# Side-chain replacements in a minibinder against a Pseudomonas lyase

The target, a lactoylglutathione lyase-like lyase from Pseudomonas: MIGYVMIGSNDIKKSRRFYDPLMKFLGAAPKATASDERVAYVPAGGSPVLALTRPYNGEPASAGNGTMIALPVASRSLVEEAYALVLSLGAVDDGAPGVRSDGVNSFYSCYFRDTVGNKLCICHFG

The starting minibinder, 67 residues long: GWEDVDFESMSEEELVAAFEELLRLIPEQAEGARRAFREARRKIRDPEARKRWMRAFIRAFVRVYLN

The two are predicted to dock like this:
């Protein structure tokens, strides 16, 4: 079980323009620190699931090669809705919704990169 | 409300009209949303795939901006 995922950002306000609508679609609201250097996304009645931060080591944030964050949704139609939403928010298309297999599991998913190159997936097992 | 709209029965032109009505309710997002909607319509050549995308786009905006 994953507690939460952290994404580095060089411009929190810009990253929020992408992630605030996406995370609201997924049912999570932003909670920003007073300095606006960190934002956590929290589902109603829950704990943080995803957060944005300036990197603590002071170096520029970069996308991790070989890392992908998969975010589950309750239906195939929600995968299609999320895909349309993220493209409208400036995501780079990396795979339209469709059935996929990793050799073990079969699922319905789409893939994209956020505005700074982090790879994400919206997926549904069903 | 918007949750009850039968987008599945709509023609492409009806979907455009529904989207424009939606934009009247979210004026701060309207210009950017309209640009994105039109660009994706141009890029998706298959008419049924295009309509499916248009319905998904409208539903996503209802979910995010009208709730």

The site is a helical surface where the target's acidic E80 and E81 accompany Y83, A84, L85 and S88, with P21, K24 and F25 alongside. The binder meets it mainly through helix 3, assisted by A36 in helix 2 and the terminal N67. All structures and binding outcomes here come from prediction, and none has been measured.

Each trial makes one or more replacements in the baseline, meaning the best design so far, and is compared with it.

## Trial 1: W53Y

Q: What is the net effect of W53Y on binding?

A: A predicted net gain. At this helix 3 position, tryptophan and tyrosine both rest against the target's Y83 and A84. The smaller ring may fit more comfortably, but the unchanged contacts do not explain the gain. W53Y joins the baseline.

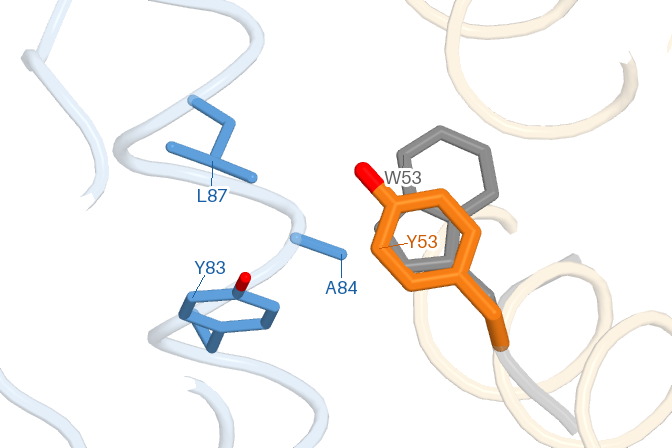
W53Y is shown with the old side chain in gray, the new one in orange, and target residues Y83, A84 and L87 in blue. In every panel, a dashed line is a polar contact in that particular model; some don't hold up in repeat predictions, and the text doesn't count them.

## Trial 2: A36D/F57T

Q: Does A36D/F57T improve complementarity with the target?

A: No, predicted binding is about the same. The binder's A36 lies against target S88, and its F57, in helix 3, against A84 and S88. Afterward, D36 only grazes S88 and T57 only grazes A84, suggesting that close packing here is dispensable. Neither replacement is kept.

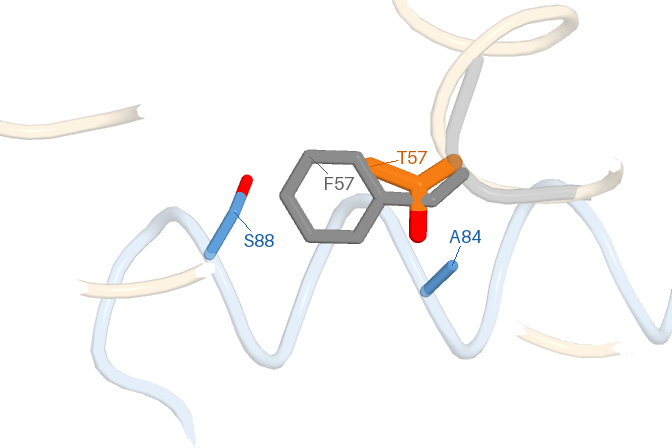
F57T is shown with target residues A84 and S88.

## Trial 3: R63I

Q: Is there any binding benefit from R63I?

A: None. It is a severe predicted liability. In helix 3, R63 leans on the target's F25 and forms a salt bridge with its E81. Isoleucine is branched and uncharged, so it cannot supply that bridge. The variant has no reliable modelled placement, leaving its contacts unknown, and R63 stays.

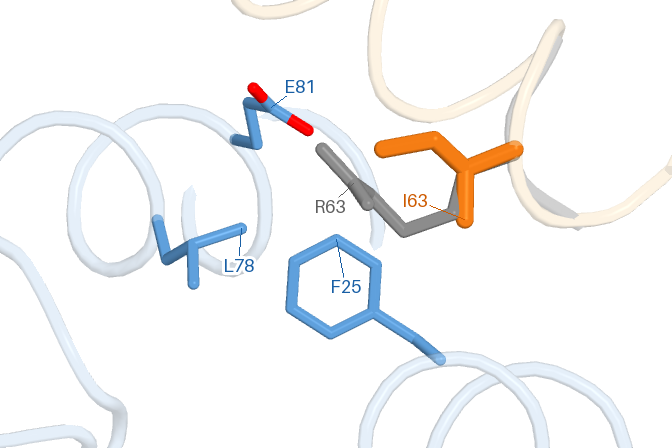
R63I is laid onto the earlier design's pose, with target residues F25, L78 and E81.

## Trial 4: Y53F

Q: Should the Y53F variant bind worse than the baseline?

A: No, it is expected to bind about as well. Phenylalanine retains tyrosine's packing against target Y83 and A84 and also reaches L87. The tyrosine hydroxyl therefore seems unimportant, and the added contact brings no clear advantage. The baseline keeps Y53.

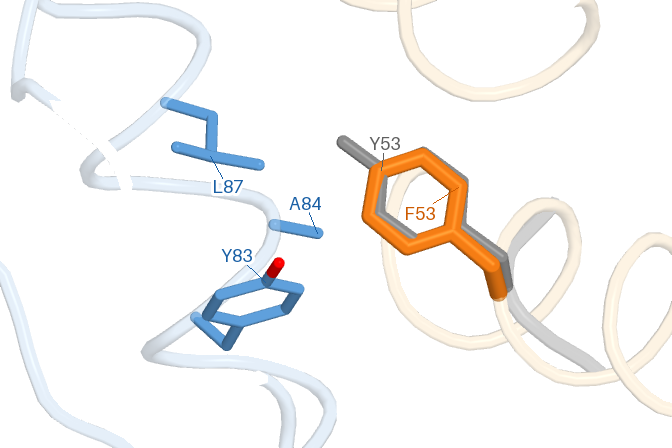
Y53F is shown with target residues Y83, A84 and L87.

## Trial 5: R52K/N67Q

Q: How does binding shift, if at all, with R52K/N67Q?

A: Predicted binding hardly shifts. In helix 3, lysine preserves arginine's positive charge, along with its packing and salt bridge to target E80. At the binder's end, N67's backbone hydrogen bond to target K24 gives way to a faint contact from Q67, apparently at little cost. The pair is set aside.

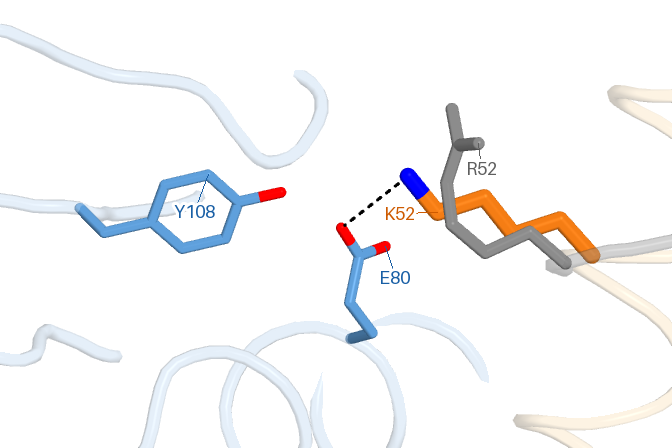
R52K is shown with target residues E80 and Y108.

## Trial 6: F61L

Q: How does F61L affect recognition of the target?

A: Predicted recognition improves. F61 in helix 3 sits against target S88, whereas leucine makes no lasting contact with the target. Contacts alone do not account for the gain, though a smaller hydrophobic side chain might let the helix settle better. The baseline now carries W53Y/F61L.

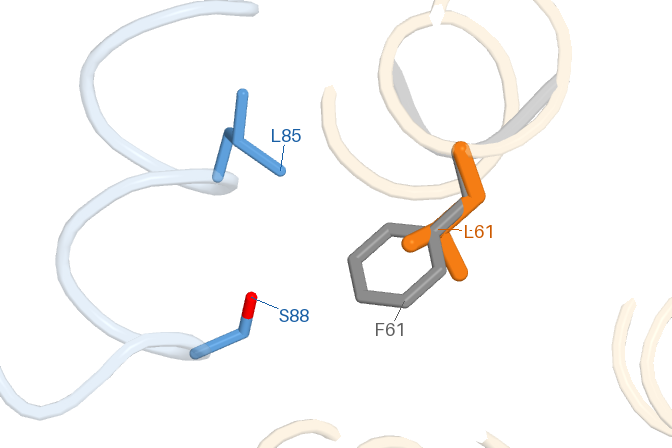
F61L is shown with target residues L85 and S88.

## Trial 7: I58L

Q: What is the net effect on binding when the baseline receives I58L?

A: Essentially no net effect is predicted. Neither side chain at this helix 3 position consistently touches the target, and the two are alike in size and hydrophobicity, which plausibly explains the tolerance. I58 is retained.

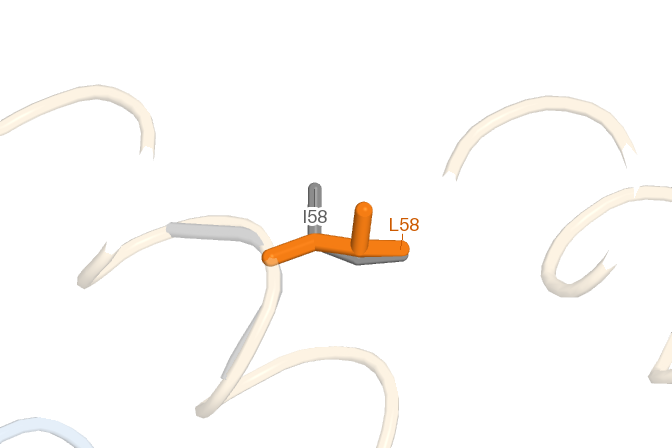
I58L is shown with no target residue close enough to draw.

## Trial 8: Y65F

Q: Does Y65F improve complementarity at the interface?

A: No, predicted binding worsens. Near the end of helix 3, Y65 brushes the target's P21 and L89, while phenylalanine, lacking the hydroxyl, settles against P21. Aromatic rings generally pack well with proline, so this contact does not explain the loss. The variant is set aside.

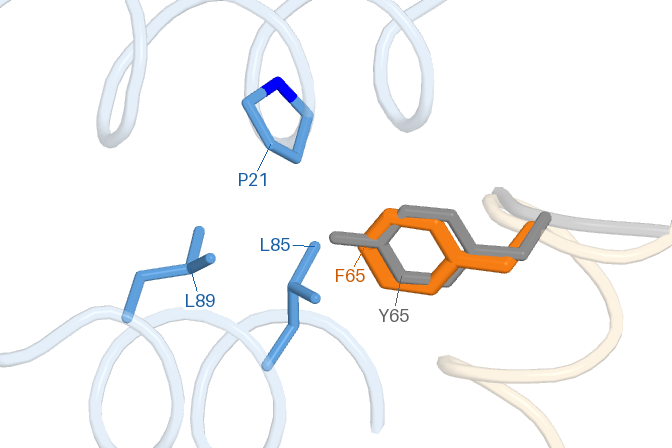
Y65F is shown with target residues P21, L85 and L89.

## Trial 9: R63L

Q: Does R63L offer any binding benefit?

A: None. It is a large predicted liability. Leucine keeps arginine's contact with target F25 but loses the salt bridge to E81, and the binder's V64 comes away from target L85. Together with R63I, this suggests that hydrophobic packing cannot substitute for the charge pair. R63 stays.

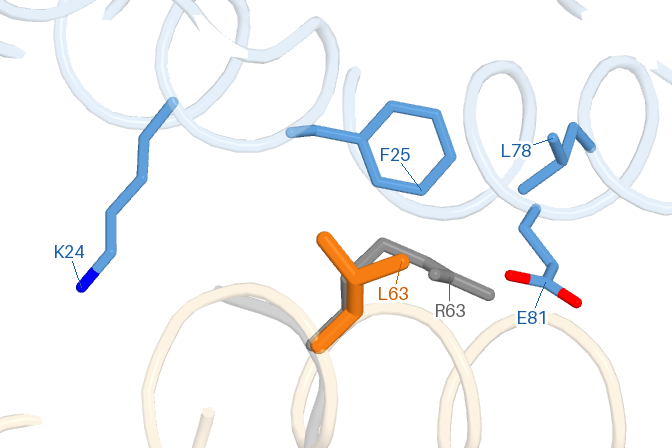
R63L is shown with target residues K24, F25, L78 and E81.

## Trial 10: R59K

Q: Should the R59K variant bind the target less well than the baseline?

A: No, computed binding is about the same. Either basic side chain at this helix 3 position lies against target E81. The binder's R52 loses its packing and salt bridge with target E80, which suggests that this bridge matters less than the one from R63. The baseline keeps R59.

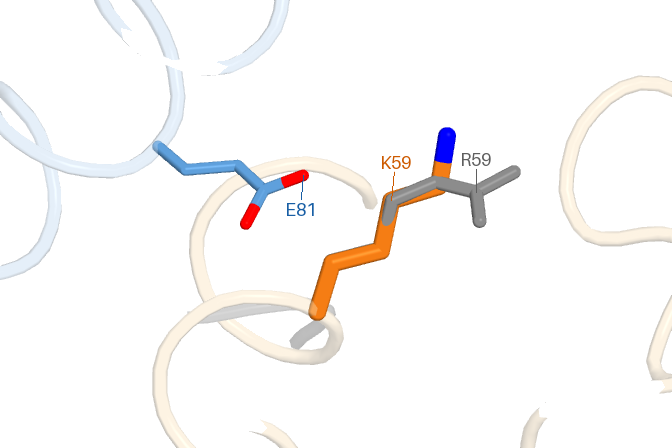
R59K is shown with target residue E81.

## Trial 11: F7Y

Q: Which way does binding shift, if at all, with F7Y?

A: No appreciable shift is predicted. Position 7 lies in a binder loop, where neither ring stays in contact with the target, so the added hydroxyl probably has no partner across the interface. F7 is retained.

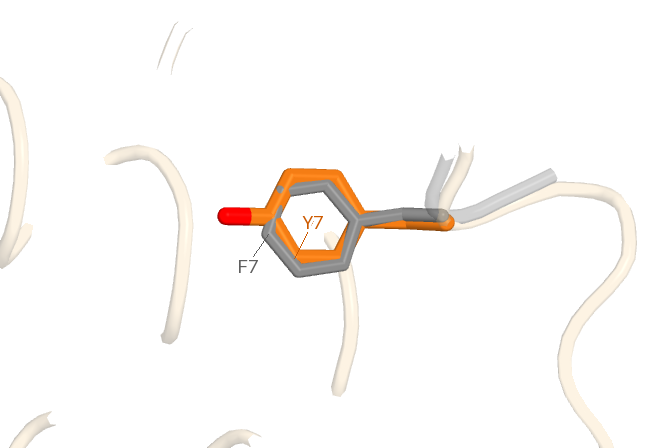
F7Y is shown with no target residue near enough to draw.

## Trial 12: Y53R/A56Y

Q: What does Y53R/A56Y do to recognition of the target?

A: Predicted recognition suffers. Binder position 53 leaves the target's Y83 and A84 for E80 and P97, forming a salt bridge with E80. A turn along helix 3, Y56 keeps alanine's contacts with target E80 and E81 and adds S77. The binder sits differently, perhaps to accommodate the new charge and bulk, but neither replacement can be blamed alone. Both are dropped.

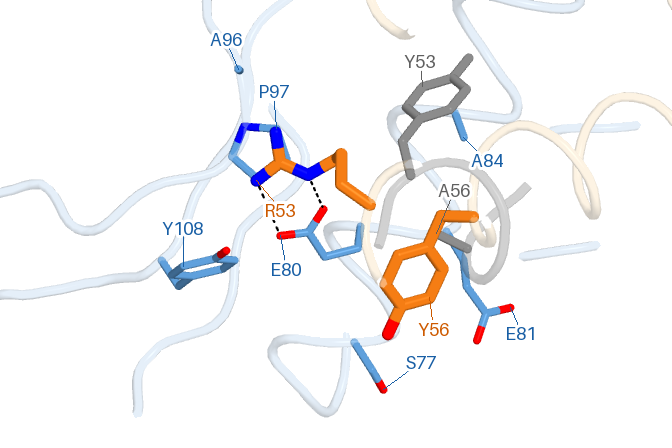
Y53R/A56Y is shown with target residues including S77, E80, E81, A84 and P97.

## Trial 13: R63G/N67F

Q: What net effect does R63G/N67F have on binding?

A: A large predicted net loss. Glycine gives up arginine's packing against target F25 and its salt bridge to E81, and merely skims K24. Binder position 67 only brushes K24, both in this baseline and in the variant. The other replacements of R63 make its loss the likely cause, although this trial does not separate the pair. Neither is kept.

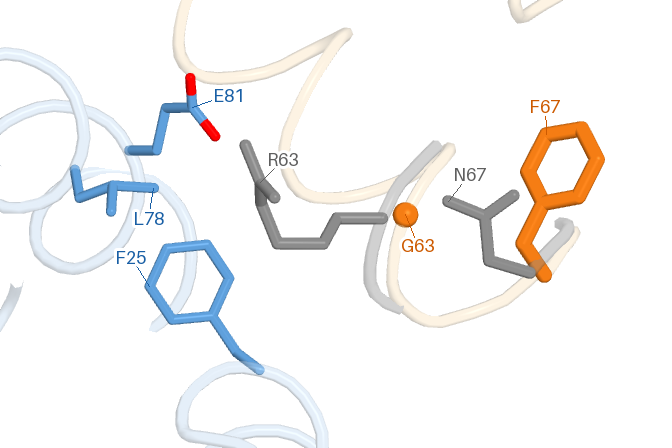
R63G/N67F is shown with target residues F25, L78 and E81.

## Trial 14: A60V/Y65D

Q: Does A60V/Y65D make the interface more complementary?

A: No, predicted binding is far worse. In the baseline, A60 of helix 3 fits against target E81, and Y65 lightly touches P21 and L89. The variant cannot be placed with confidence, so its contacts are unknown. Valine may crowd the interface, or aspartate may be ill suited to nonpolar neighbors. Both replacements are discarded.

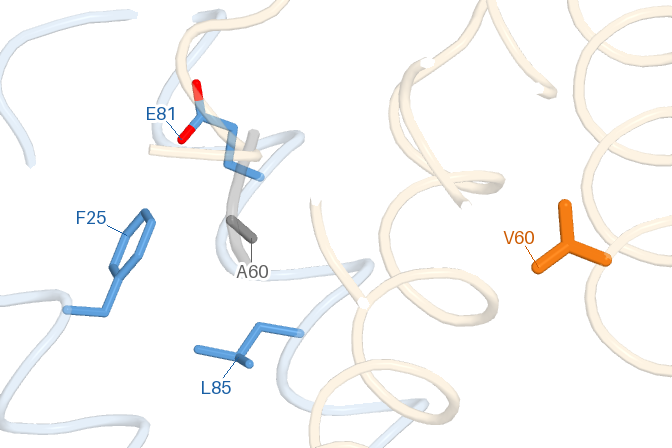
A60V is laid onto the earlier design's pose, with target residues F25, E81 and L85.

## Trial 15: A60Y

Q: Is any binding benefit expected from A60Y?

A: None. It is a major predicted liability. A large ring replaces the methyl group that rests against target E81, and no dependable bound arrangement emerges. As with the valine-containing variant, a reasonable inference is that the helix passes too close to the target to allow extra bulk. A60 stays.

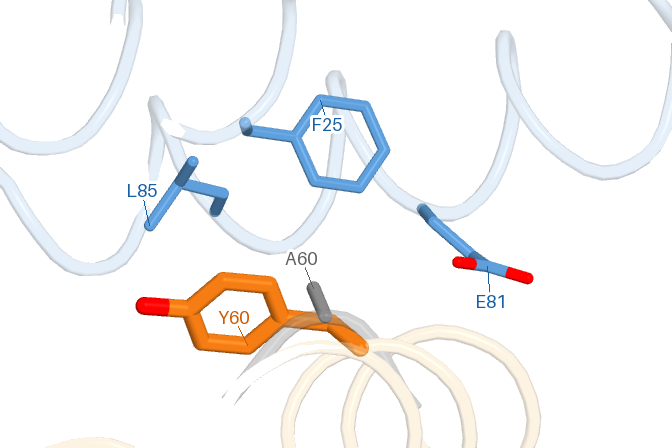
A60Y is shown with target residues F25, E81 and L85.

## Trial 16: A36L

Q: Should the A36L variant bind worse than the baseline?

A: Yes, it is predicted to bind far worse. Leucine in helix 2 meets target S88 as alanine does, but the binder's Y53 loses its packing against target Y83. The bulky hydrophobic side chain may disturb the neighboring fit. Alanine is not the only option, since the smaller aspartate is tolerated alongside F57T. The baseline keeps A36.

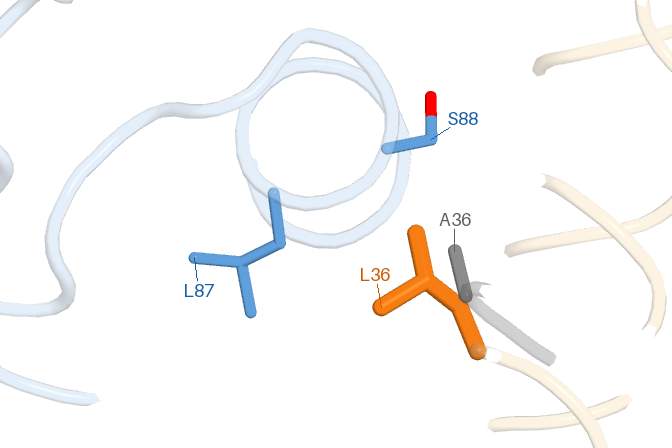
A36L is shown with target residues L87 and S88.

## Trial 17: V64A

Q: How, if at all, does V64A shift binding?

A: Predicted binding shifts downward. V64 in helix 3 nestles among the target's P21, F25 and L85 and makes a backbone hydrogen bond to K24. Alanine keeps only P21 and L85. Elsewhere, binder A60 gains contact with target F25 and binder Y65 with P21, while Y53 loses target Y83. Alanine probably underfills this hydrophobic patch. V64 stays.

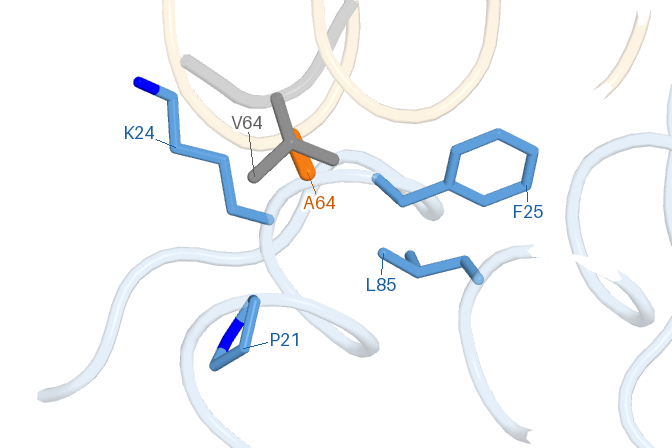
V64A is shown with target residues P21, K24, F25 and L85.

## Trial 18: Y53M/Y65F

Q: What is the effect of Y53M/Y65F on recognition?

A: Predicted recognition improves greatly. Where Y53 meets the target's Y83 and A84, flexible methionine lies against E80, Y83 and P97. F65 rests on target P21, which Y65 only brushes along with L89. Elsewhere, binder K43 gains a salt bridge to target D93, A60 gains target L85, A36 trades target S88 for L87, and F57 leaves S88.

Because Y65F alone is unfavorable on the same baseline, the comparison points to M53 as the source of the gain, perhaps through a reseating of both helices. Whether it needs F65 is untested. Both replacements are carried forward.

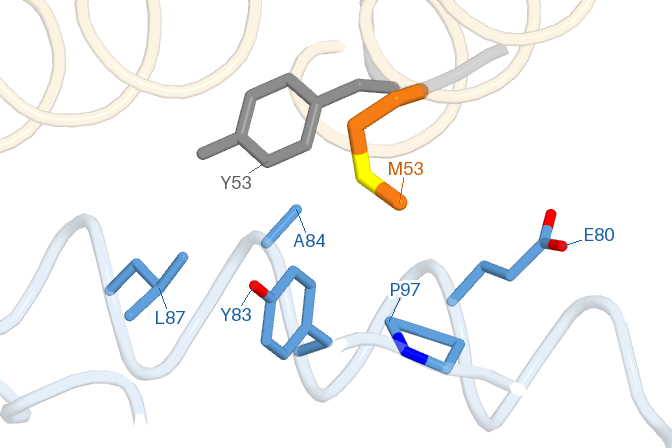
Y53M is shown with target residues E80, Y83, A84, L87 and P97.

## The resulting design

The best design overall carries W53M/F61L/Y65F. It is predicted to bind far better than the starting design, and its interface is modelled with confidence.

Its sequence: GWEDVDFESMSEEELVAAFEELLRLIPEQAEGARRAFREARRKIRDPEARKRMMRAFIRALVRVFLN

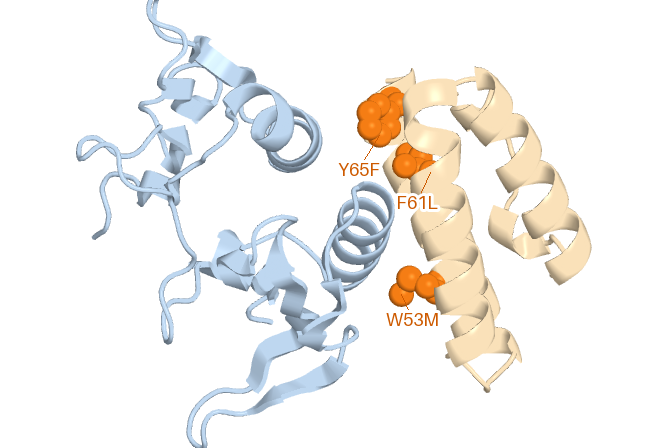
The whole final complex is shown with the target in pale blue, the binder in pale orange, and side chains that differ from the start as orange spheres.

## What this target wants from a binder

The predictions favor an interface carried by binder positions 53, 60, 63 and 64 in helix 3. They favor arginine at 63 to span the target's F25 and E81, a small alanine at 60 against E81 and L85, and valine at 64 to fill the patch formed by P21, F25 and L85. At 53, tyrosine and phenylalanine fare alike, while methionine reaching target E80, Y83 and P97 does best, at least alongside F65.

Around this core, leucine is preferred to phenylalanine at binder position 61. Positions 52 and 59 accept either arginine or lysine opposite the target's glutamates, and K43 in helix 2 pairs with target D93, though its contribution is not tested separately.

The predictions argue against removing the binder's R63, enlarging A60, shrinking V64, placing leucine at 36, or combining R53 with Y56. They also disfavor Y65F while tyrosine occupies position 53, even though it appears in the best design, so each replacement is best judged together with those that accompany it.